# Designing a minibinder for a thioredoxin family protein

The target is a thioredoxin family protein from unclassified Pseudomonadota.

Target sequence: MSFSYSMPTVTLILYTRKDCHLCEDMHYQLQELQRDYRFEIDLRDVDAHPDWTSAYSDKVPLLLAGSDEICRYFLDLEALKEHVLS

Starting binder: LSEKELEELIELIYAKYHKIMYEYYDKFRRKLKAAKSEEERAELKREFYKFMYEKNKLMRAEIRRLKAAN

In silico complex, binder last:
């Protein structure tokens, strides 16, 4: 038995900050959506690297697919679906 | 419209909807703190997610109509 080399699973980057309720809400919501949509979450602390802090600190929670911004602050389900459906 | 004027109008649309979303979020947070059961909290979360879904959809539609007119 072998599984084919299938479609790569999309990894979404979620930039967050500690003690951020919006960040917790978006992360939880994404985890619920993983039941229905196939994607992985690369959870990042915006304060862990100066380059991330410099670029994103005023935009968390920020959800990206590669270089494309899906949404910030509040989850945009239709925008997410555009990046994870094939 | 000029490209700059179009960008400014789009930015106003974003600001309008994000304000609506933040105001709803503040109310949602207060309701979560006052909730007395997990069932009530789960319902509040479902309503919050539905609200944000609908507002994001309206925001994108408004932006698309603006671009189509220009």
């Amino acid at each position: 038995m072998s599984f084919s080399y299938s479609m790569p699973t999309v990894t979404l980057i979620l930039y967050t900050r500690k003690d951020c309720h919006l960040c917790e809400d978006m992360h939880y919501q994404l985890q619920e959506l993983q039941r229905d949509y196939r994607f992985e979450i690369d959870l990042r602390d915006v304060d862990a690297h100066p380059d991330w802090t410099s670029a994103y600190s005023d935009k968390v929670p920020l959800l990206l697919a590669g270089s494309d911004e899906i949404c910030r602050y509040f989850l945009d389900l239709e925008a997410l679906k555009e990046h994870v459906l094939s | 419209l000029s490209e700059k004027e179009l960008e400014e109008l789009i930015e106003l649309i974003y600001a309008k909807y994000h304000k609506i979303m933040y105001e709803y979020y503040d109310k949602f947070r207060r309701k979560l703190k006052a909730a007395k059961s997990e069932e009530e909290r789960a319902e509040l979360k479902r309503e919050f997610y539905k609200f944000m879904y609908e507002k994001n959809k309206l925001m994108r539609a408004e932006i698309r109509r603006l671009k189509a007119a220009n």

Every structure and binding outcome here comes from computation rather than experiment.

## Mutant 1

The binder's Arg29 hydrogen-bonds to target His21, Tyr49 touches target Gln29, and Arg60 forms a salt bridge with target Asp76. Does changing arginine 29 to lysine, tyrosine 49 to glutamate and arginine 60 to histidine make a stronger binder?

No, it is predicted to be far weaker, and the starting design remains the running best. No reliable pose emerges to show which substitution is responsible.

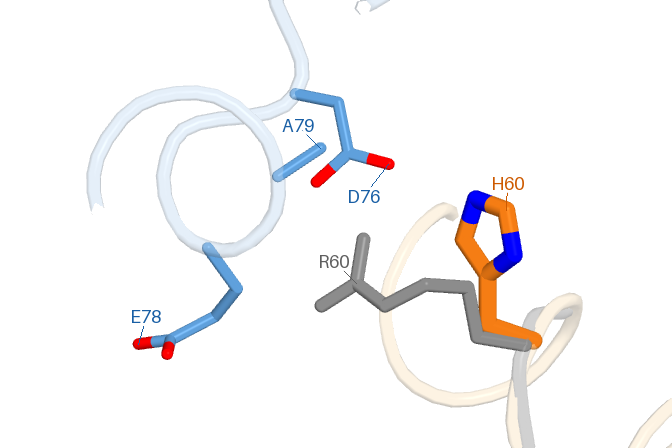
Arginine 60 to histidine, overlaid on the earlier pose, with the old side chain gray, the new one orange and target Asp76, Glu78 and Ala79 blue. Throughout, dashed lines are the polar contacts of just the one model drawn; the text follows the consensus of the predictions, so the two can differ.

## Mutant 2

On the binder's second helix, Ala42 makes no steady contact, while Tyr53 touches target Leu77 and hydrogen-bonds to target Glu78. Are alanine 42 to lysine and tyrosine 53 to arginine expected to increase affinity?

No, little change is expected, and the running best stays. Arg53 only grazes those target residues, which suggests that the tyrosine's contacts are dispensable.

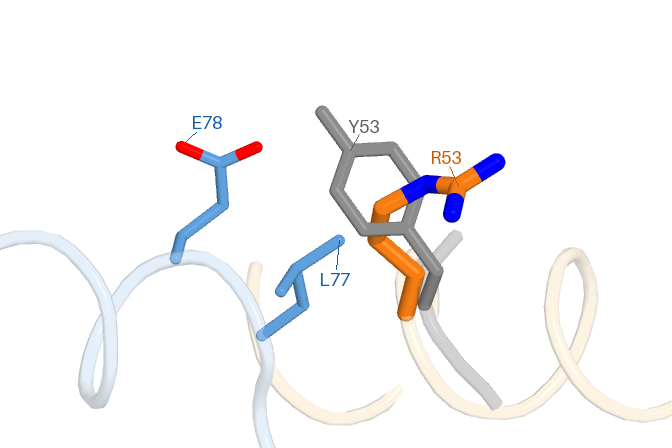
Tyrosine 53 to arginine, beside target Leu77 and Glu78.

## Mutant 3

Met21, on the binder's first helix, rests against target Phe74, and Arg60 pairs with target Asp76. What is the effect of methionine 21 to lysine with arginine 60 to tyrosine?

Predicted binding is about the same, so neither is kept. Lys21 still reaches target Phe74, but Tyr60 has no steady partner. The pose shifts, and new salt bridges from Arg29 to target Asp25 and from Lys45 to target Glu32 may offset the lost contacts.

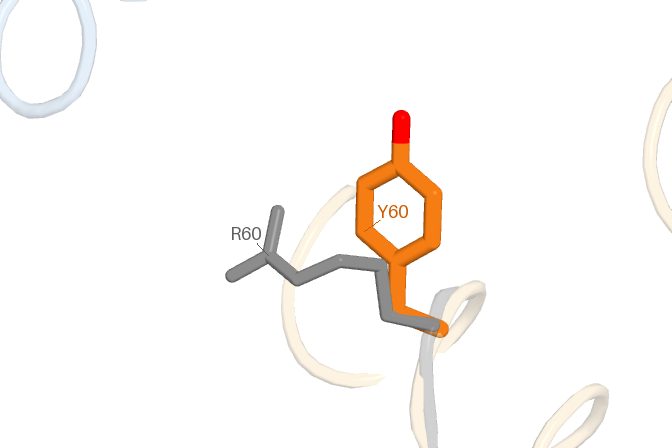
Arginine 60 to tyrosine, with the old binder overlaid on the new pose and no target residue close enough to draw.

## Mutant 4

The binder's His18 touches target Tyr73, while Arg29 and Arg60 engage target His21 and Asp76. How do histidine 18 to valine, arginine 29 to lysine and arginine 60 to valine alter recognition?

Modelled recognition worsens, and the mutant is dropped. Its placement is uncertain. Valine cannot keep Arg60's salt bridge, but any of the substitutions could contribute.

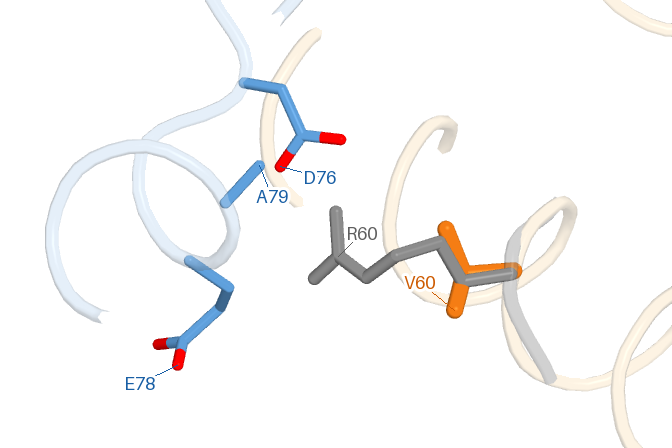
Arginine 60 to valine, overlaid on the earlier pose near target Asp76, Glu78 and Ala79.

## Mutant 5

The binder's Met21 meets target Phe74, Tyr22 nestles against target Leu22, Tyr73 and Phe74, and Tyr49 touches target Gln29. Do methionine 21 to isoleucine, tyrosine 22 to glutamine and tyrosine 49 to proline give a stronger binder than the running best?

No, the prediction is far weaker binding, and none is kept. There is no dependable pose. Glutamine plausibly suits the hydrophobic patch poorly, and proline may disrupt the second helix.

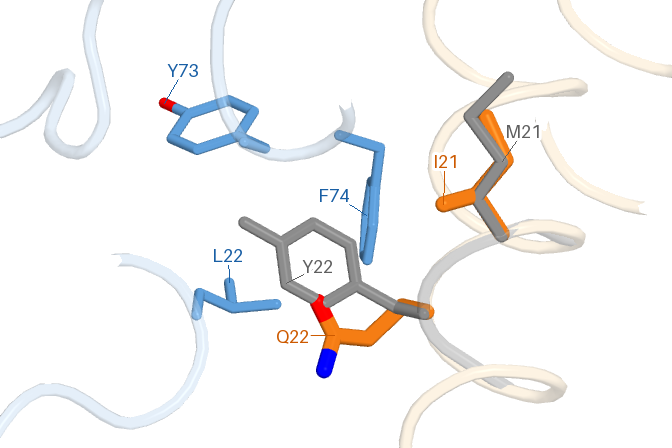
Methionine 21 to isoleucine and tyrosine 22 to glutamine, overlaid on the earlier pose near target Leu22, Tyr73 and Phe74.

## Mutant 6

The binder's Asn56 hydrogen-bonds to the backbone of target Leu75 and lies against target Asp76. Is asparagine 56 to aspartate expected to increase affinity?

No, a large decrease is expected, so asparagine stays. The mutant cannot be placed reliably. Aspartate lacks the amide's hydrogen-bond donor and would put a negative charge beside target Asp76, and both effects probably hurt.

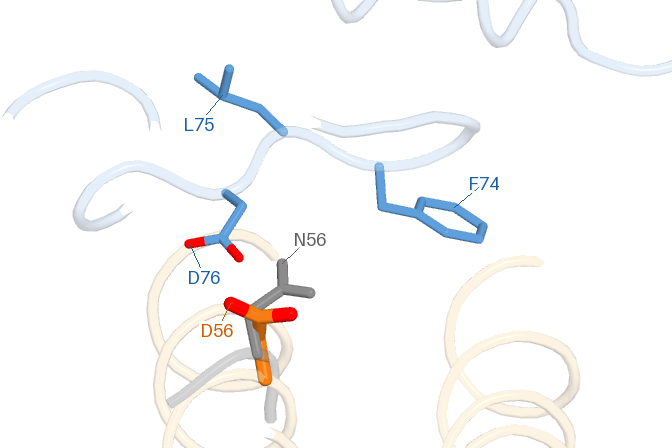
Asparagine 56 to aspartate, overlaid on the earlier pose near target Phe74, Leu75 and Asp76.

## Mutant 7

The binder's His18, Met21 and Arg29 contact target Tyr73, Phe74 and His21, respectively. What is the effect of histidine 18 to asparagine, methionine 21 to tyrosine and arginine 29 to leucine?

Predicted binding suffers greatly, and the running best stands. Tyr21 might crowd target Phe74, but without a trustworthy pose the cause is unresolved.

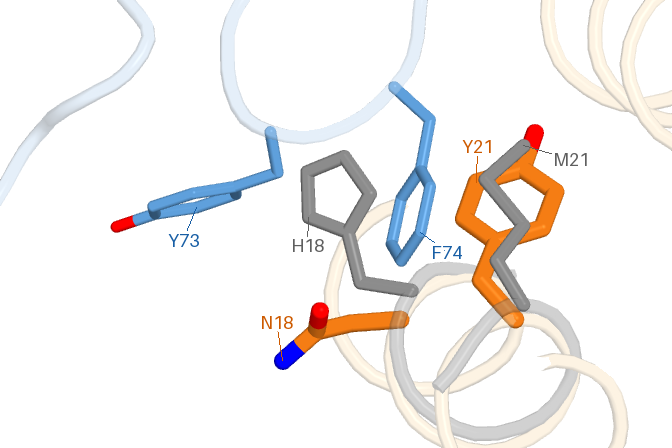
Histidine 18 to asparagine and methionine 21 to tyrosine, overlaid on the earlier pose near target Tyr73 and Phe74.

## Mutant 8

On the binder's second helix, Met52 touches target Phe74, and Lys57 has no lasting contact. How do methionine 52 to isoleucine and lysine 57 to arginine alter recognition?

Modelled recognition improves greatly, making this the running best. Ile52 still touches target Phe74 and Arg57 has no steady partner, so the contacts do not explain the gain. The less flexible isoleucine may fit the ring better, though neither substitution is tested alone.

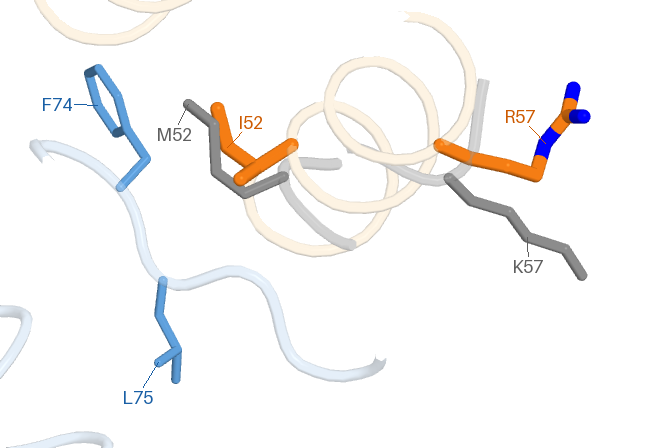
Methionine 52 to isoleucine and lysine 57 to arginine, with target Phe74 and Leu75.

## Mutant 9

The binder's Leu9 makes no steady contact, Tyr22 meets target Leu22, Tyr73 and Phe74, and Tyr53 hydrogen-bonds to target Glu78. Do leucine 9 to arginine, tyrosine 22 to phenylalanine and tyrosine 53 to isoleucine give a stronger binder?

Yes, it is predicted to be stronger, and all are carried forward. Arg9 stays unengaged, Phe22 keeps the tyrosine's neighbours, and Ile53 rests on target Leu77. Arg57 and Arg60 gain salt bridges to target Glu78, perhaps because the smaller Ile53 leaves room. These may outweigh the loss of Tyr25's hydrogen bond to target Asp25.

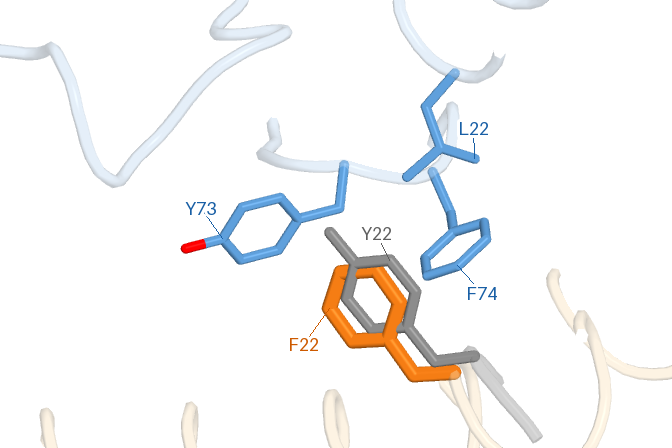
Tyrosine 22 to phenylalanine, beside target Leu22, Tyr73 and Phe74.

## Mutant 10

Tyr14, on the binder's first helix, leans against target Arg72. Is tyrosine 14 to lysine expected to increase affinity?

Yes, an increase is expected, and this becomes the running best. Lys14 forms a salt bridge with target Glu69. That apparently outweighs both its closeness to the positive target Arg72 and Tyr49's loosened contact with target Gln29.

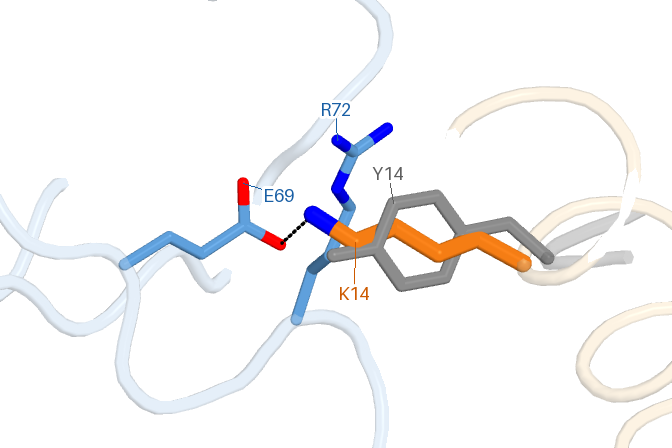
Tyrosine 14 to lysine, beside target Glu69 and Arg72.

## Mutant 11

The binder's Phe22 and Ile52 both touch target Phe74, with Phe22 also meeting target Leu22 and Tyr73. What is the effect of phenylalanine 22 to tyrosine with isoleucine 52 to glutamine?

Predicted binding suffers, and neither is kept. Tyr22 retains the same neighbours, while Gln52 still touches target Phe74 and adds hydrogen bonds to target Gln29 and the target's Leu75 backbone. However, the salt bridges from Glu11 to target Arg72 and from Lys14 to target Glu69 disappear. That loss, or a polar amide against the ring, may cost more than the new bonds return.

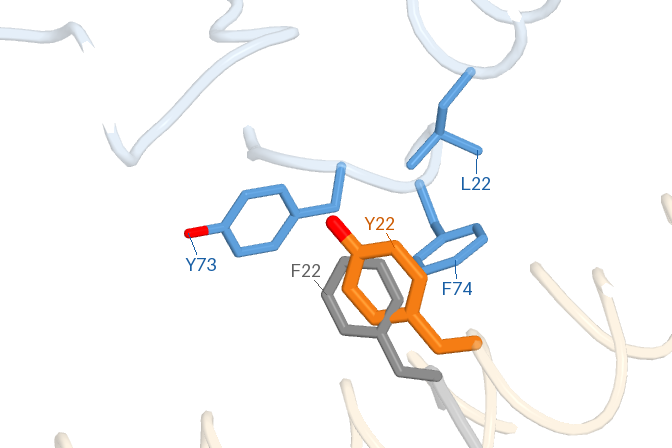
Phenylalanine 22 to tyrosine, beside target Leu22, Tyr73 and Phe74.

## Mutant 12

The binder's His18 lies against target Arg72 and Tyr73, while Phe22 and Phe48 contact target Phe74. How do histidine 18 to leucine, phenylalanine 22 to serine and phenylalanine 48 to arginine alter recognition?

Modelled recognition worsens sharply, and the running best holds. In a shifted pose, Leu18 touches target Tyr73 and Phe74, Ser22 loses contact, and Arg48 bonds with target His21, Glu24 and Asp25. These polar gains probably cannot replace the aromatic packing and the lost salt bridges of the binder's Glu11 and Lys14.

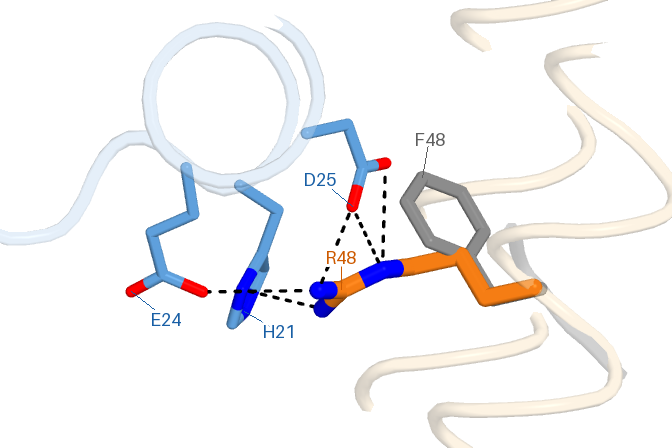
Phenylalanine 48 to arginine near target His21, Glu24 and Asp25, with the old binder overlaid on the new pose.

## Mutant 13

The binder's Glu11 pairs with target Arg72 near the like-charged target Glu69, and Tyr49 only brushes target Gln29. Are glutamate 11 to tryptophan and tyrosine 49 to phenylalanine expected to increase affinity?

No, a decrease is expected, so both are discarded. Phe49 settles against target Gln29, Leu33 and Leu75, and the binder's Tyr25 gains hydrogen bonds. But Trp11 finds no steady partner and Lys14 loses target Glu69, suggesting that the charge pairs matter more.

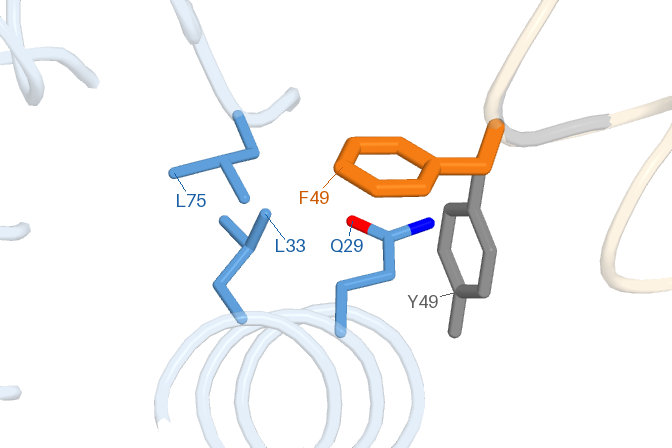
Tyrosine 49 to phenylalanine near target Gln29, Leu33 and Leu75, with the old binder overlaid on the new pose.

## Mutant 14

Salt bridges join the binder's Lys14 to target Glu69, and Arg60 to target Asp76 and Glu78. What is the effect of lysine 14 to glutamine with arginine 60 to tyrosine?

Predicted binding suffers greatly, and neither is kept. Gln14 merely grazes target Arg72, and Tyr60 hardly reaches target Glu69. The binder's Glu11 and Arg57 also lose their salt bridges, and Asn56 its backbone bond. Tyr60 is tolerated in mutant 3, perhaps because replacement salt bridges form there.

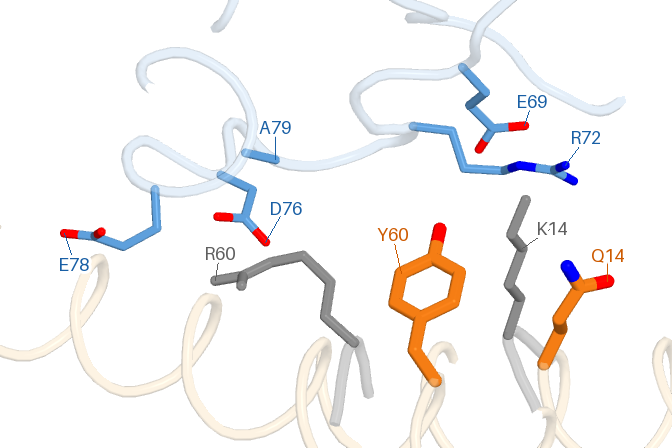
Arginine 60 to tyrosine and lysine 14 to glutamine, with target Glu69, Arg72, Asp76 and Glu78.

## Mutant 15

The binder's Asn56 still bonds to the backbone of target Leu75, beside target Asp76. Does asparagine 56 to glutamine give a stronger binder than the running best?

No, it is predicted to be roughly equivalent, and asparagine stays. Gln56 keeps those contacts and also bonds to the backbone of target Phe74. Together with mutant 6, this suggests that a neutral amide matters more than side-chain length.

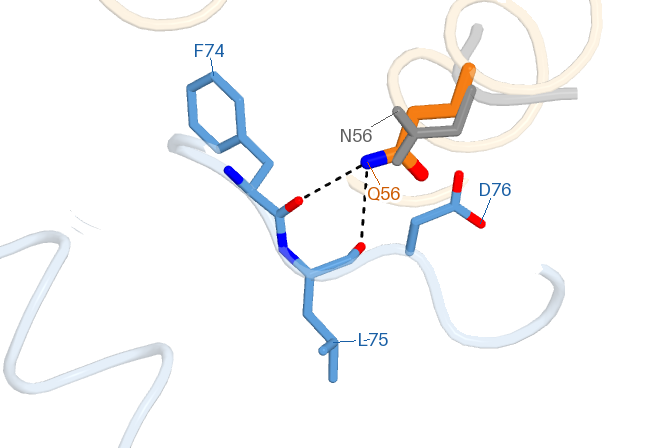
Asparagine 56 to glutamine, beside target Phe74, Leu75 and Asp76.

## Mutant 16

The binder's Tyr25 rests against target Leu22 and Phe74, while Arg29 and Tyr49 lightly touch target His21 and Gln29. Are tyrosine 25 to phenylalanine, arginine 29 to serine and tyrosine 49 to arginine expected to increase affinity?

No, a large decrease is expected, and the running best stays. The binder sits differently, with Phe25 on target Tyr73, Arg49 on target Phe74 and Ser29 unengaged. The substitutions seem to disfavour the earlier fit, but none can be singled out.

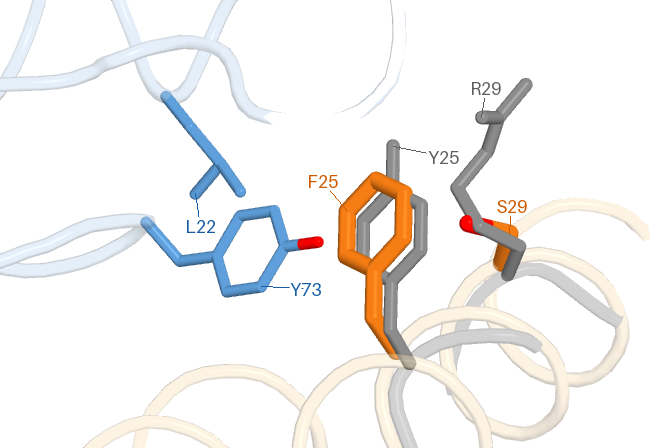
Tyrosine 25 to phenylalanine and arginine 29 to serine near target Leu22 and Tyr73, with the old binder overlaid on the new pose.

## What this target wants

The overall best is mutant 10, which also carries the substitutions of mutants 8 and 9 and is predicted to bind far better than the start.

Final binder: LSEKELEERIELIKAKYHKIMFEYYDKFRRKLKAAKSEEERAELKREFYKFIIEKNRLMRAEIRRLKAAN

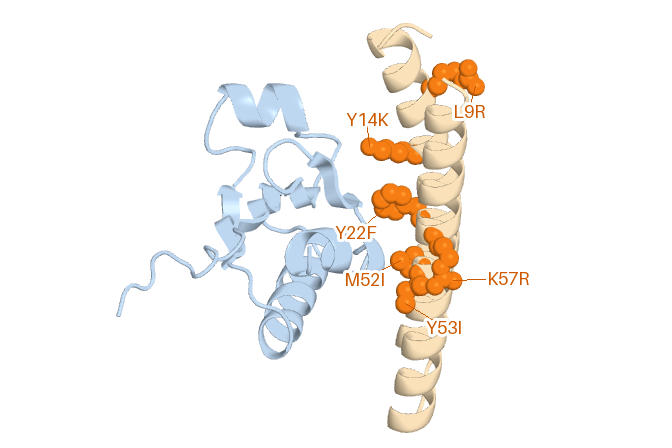
The final complex, with the target pale blue, the binder pale orange and side chains that differ from the start as orange spheres.

The predictions favour a hydrophobic cradle for the target's loop residue Phe74, built from the binder's Met21, Phe22, Tyr25, Phe48 and Ile52, with His18 against target Arg72 and Tyr73. At binder position 56 they favour a neutral amide that bonds to the backbone of target Leu75.

Around this core they favour complementary charges: the binder's Glu11 and Lys14 facing target Arg72 and Glu69, and its Arg57 and Arg60 facing the acidic patch of target Asp76 and Glu78.

The clearest thing to avoid is aspartate at binder position 56. The combined substitutions also argue, less directly, against small or amide-bearing polar side chains at 22, glutamine at 52, and giving up the flanking salt bridges for contacts elsewhere.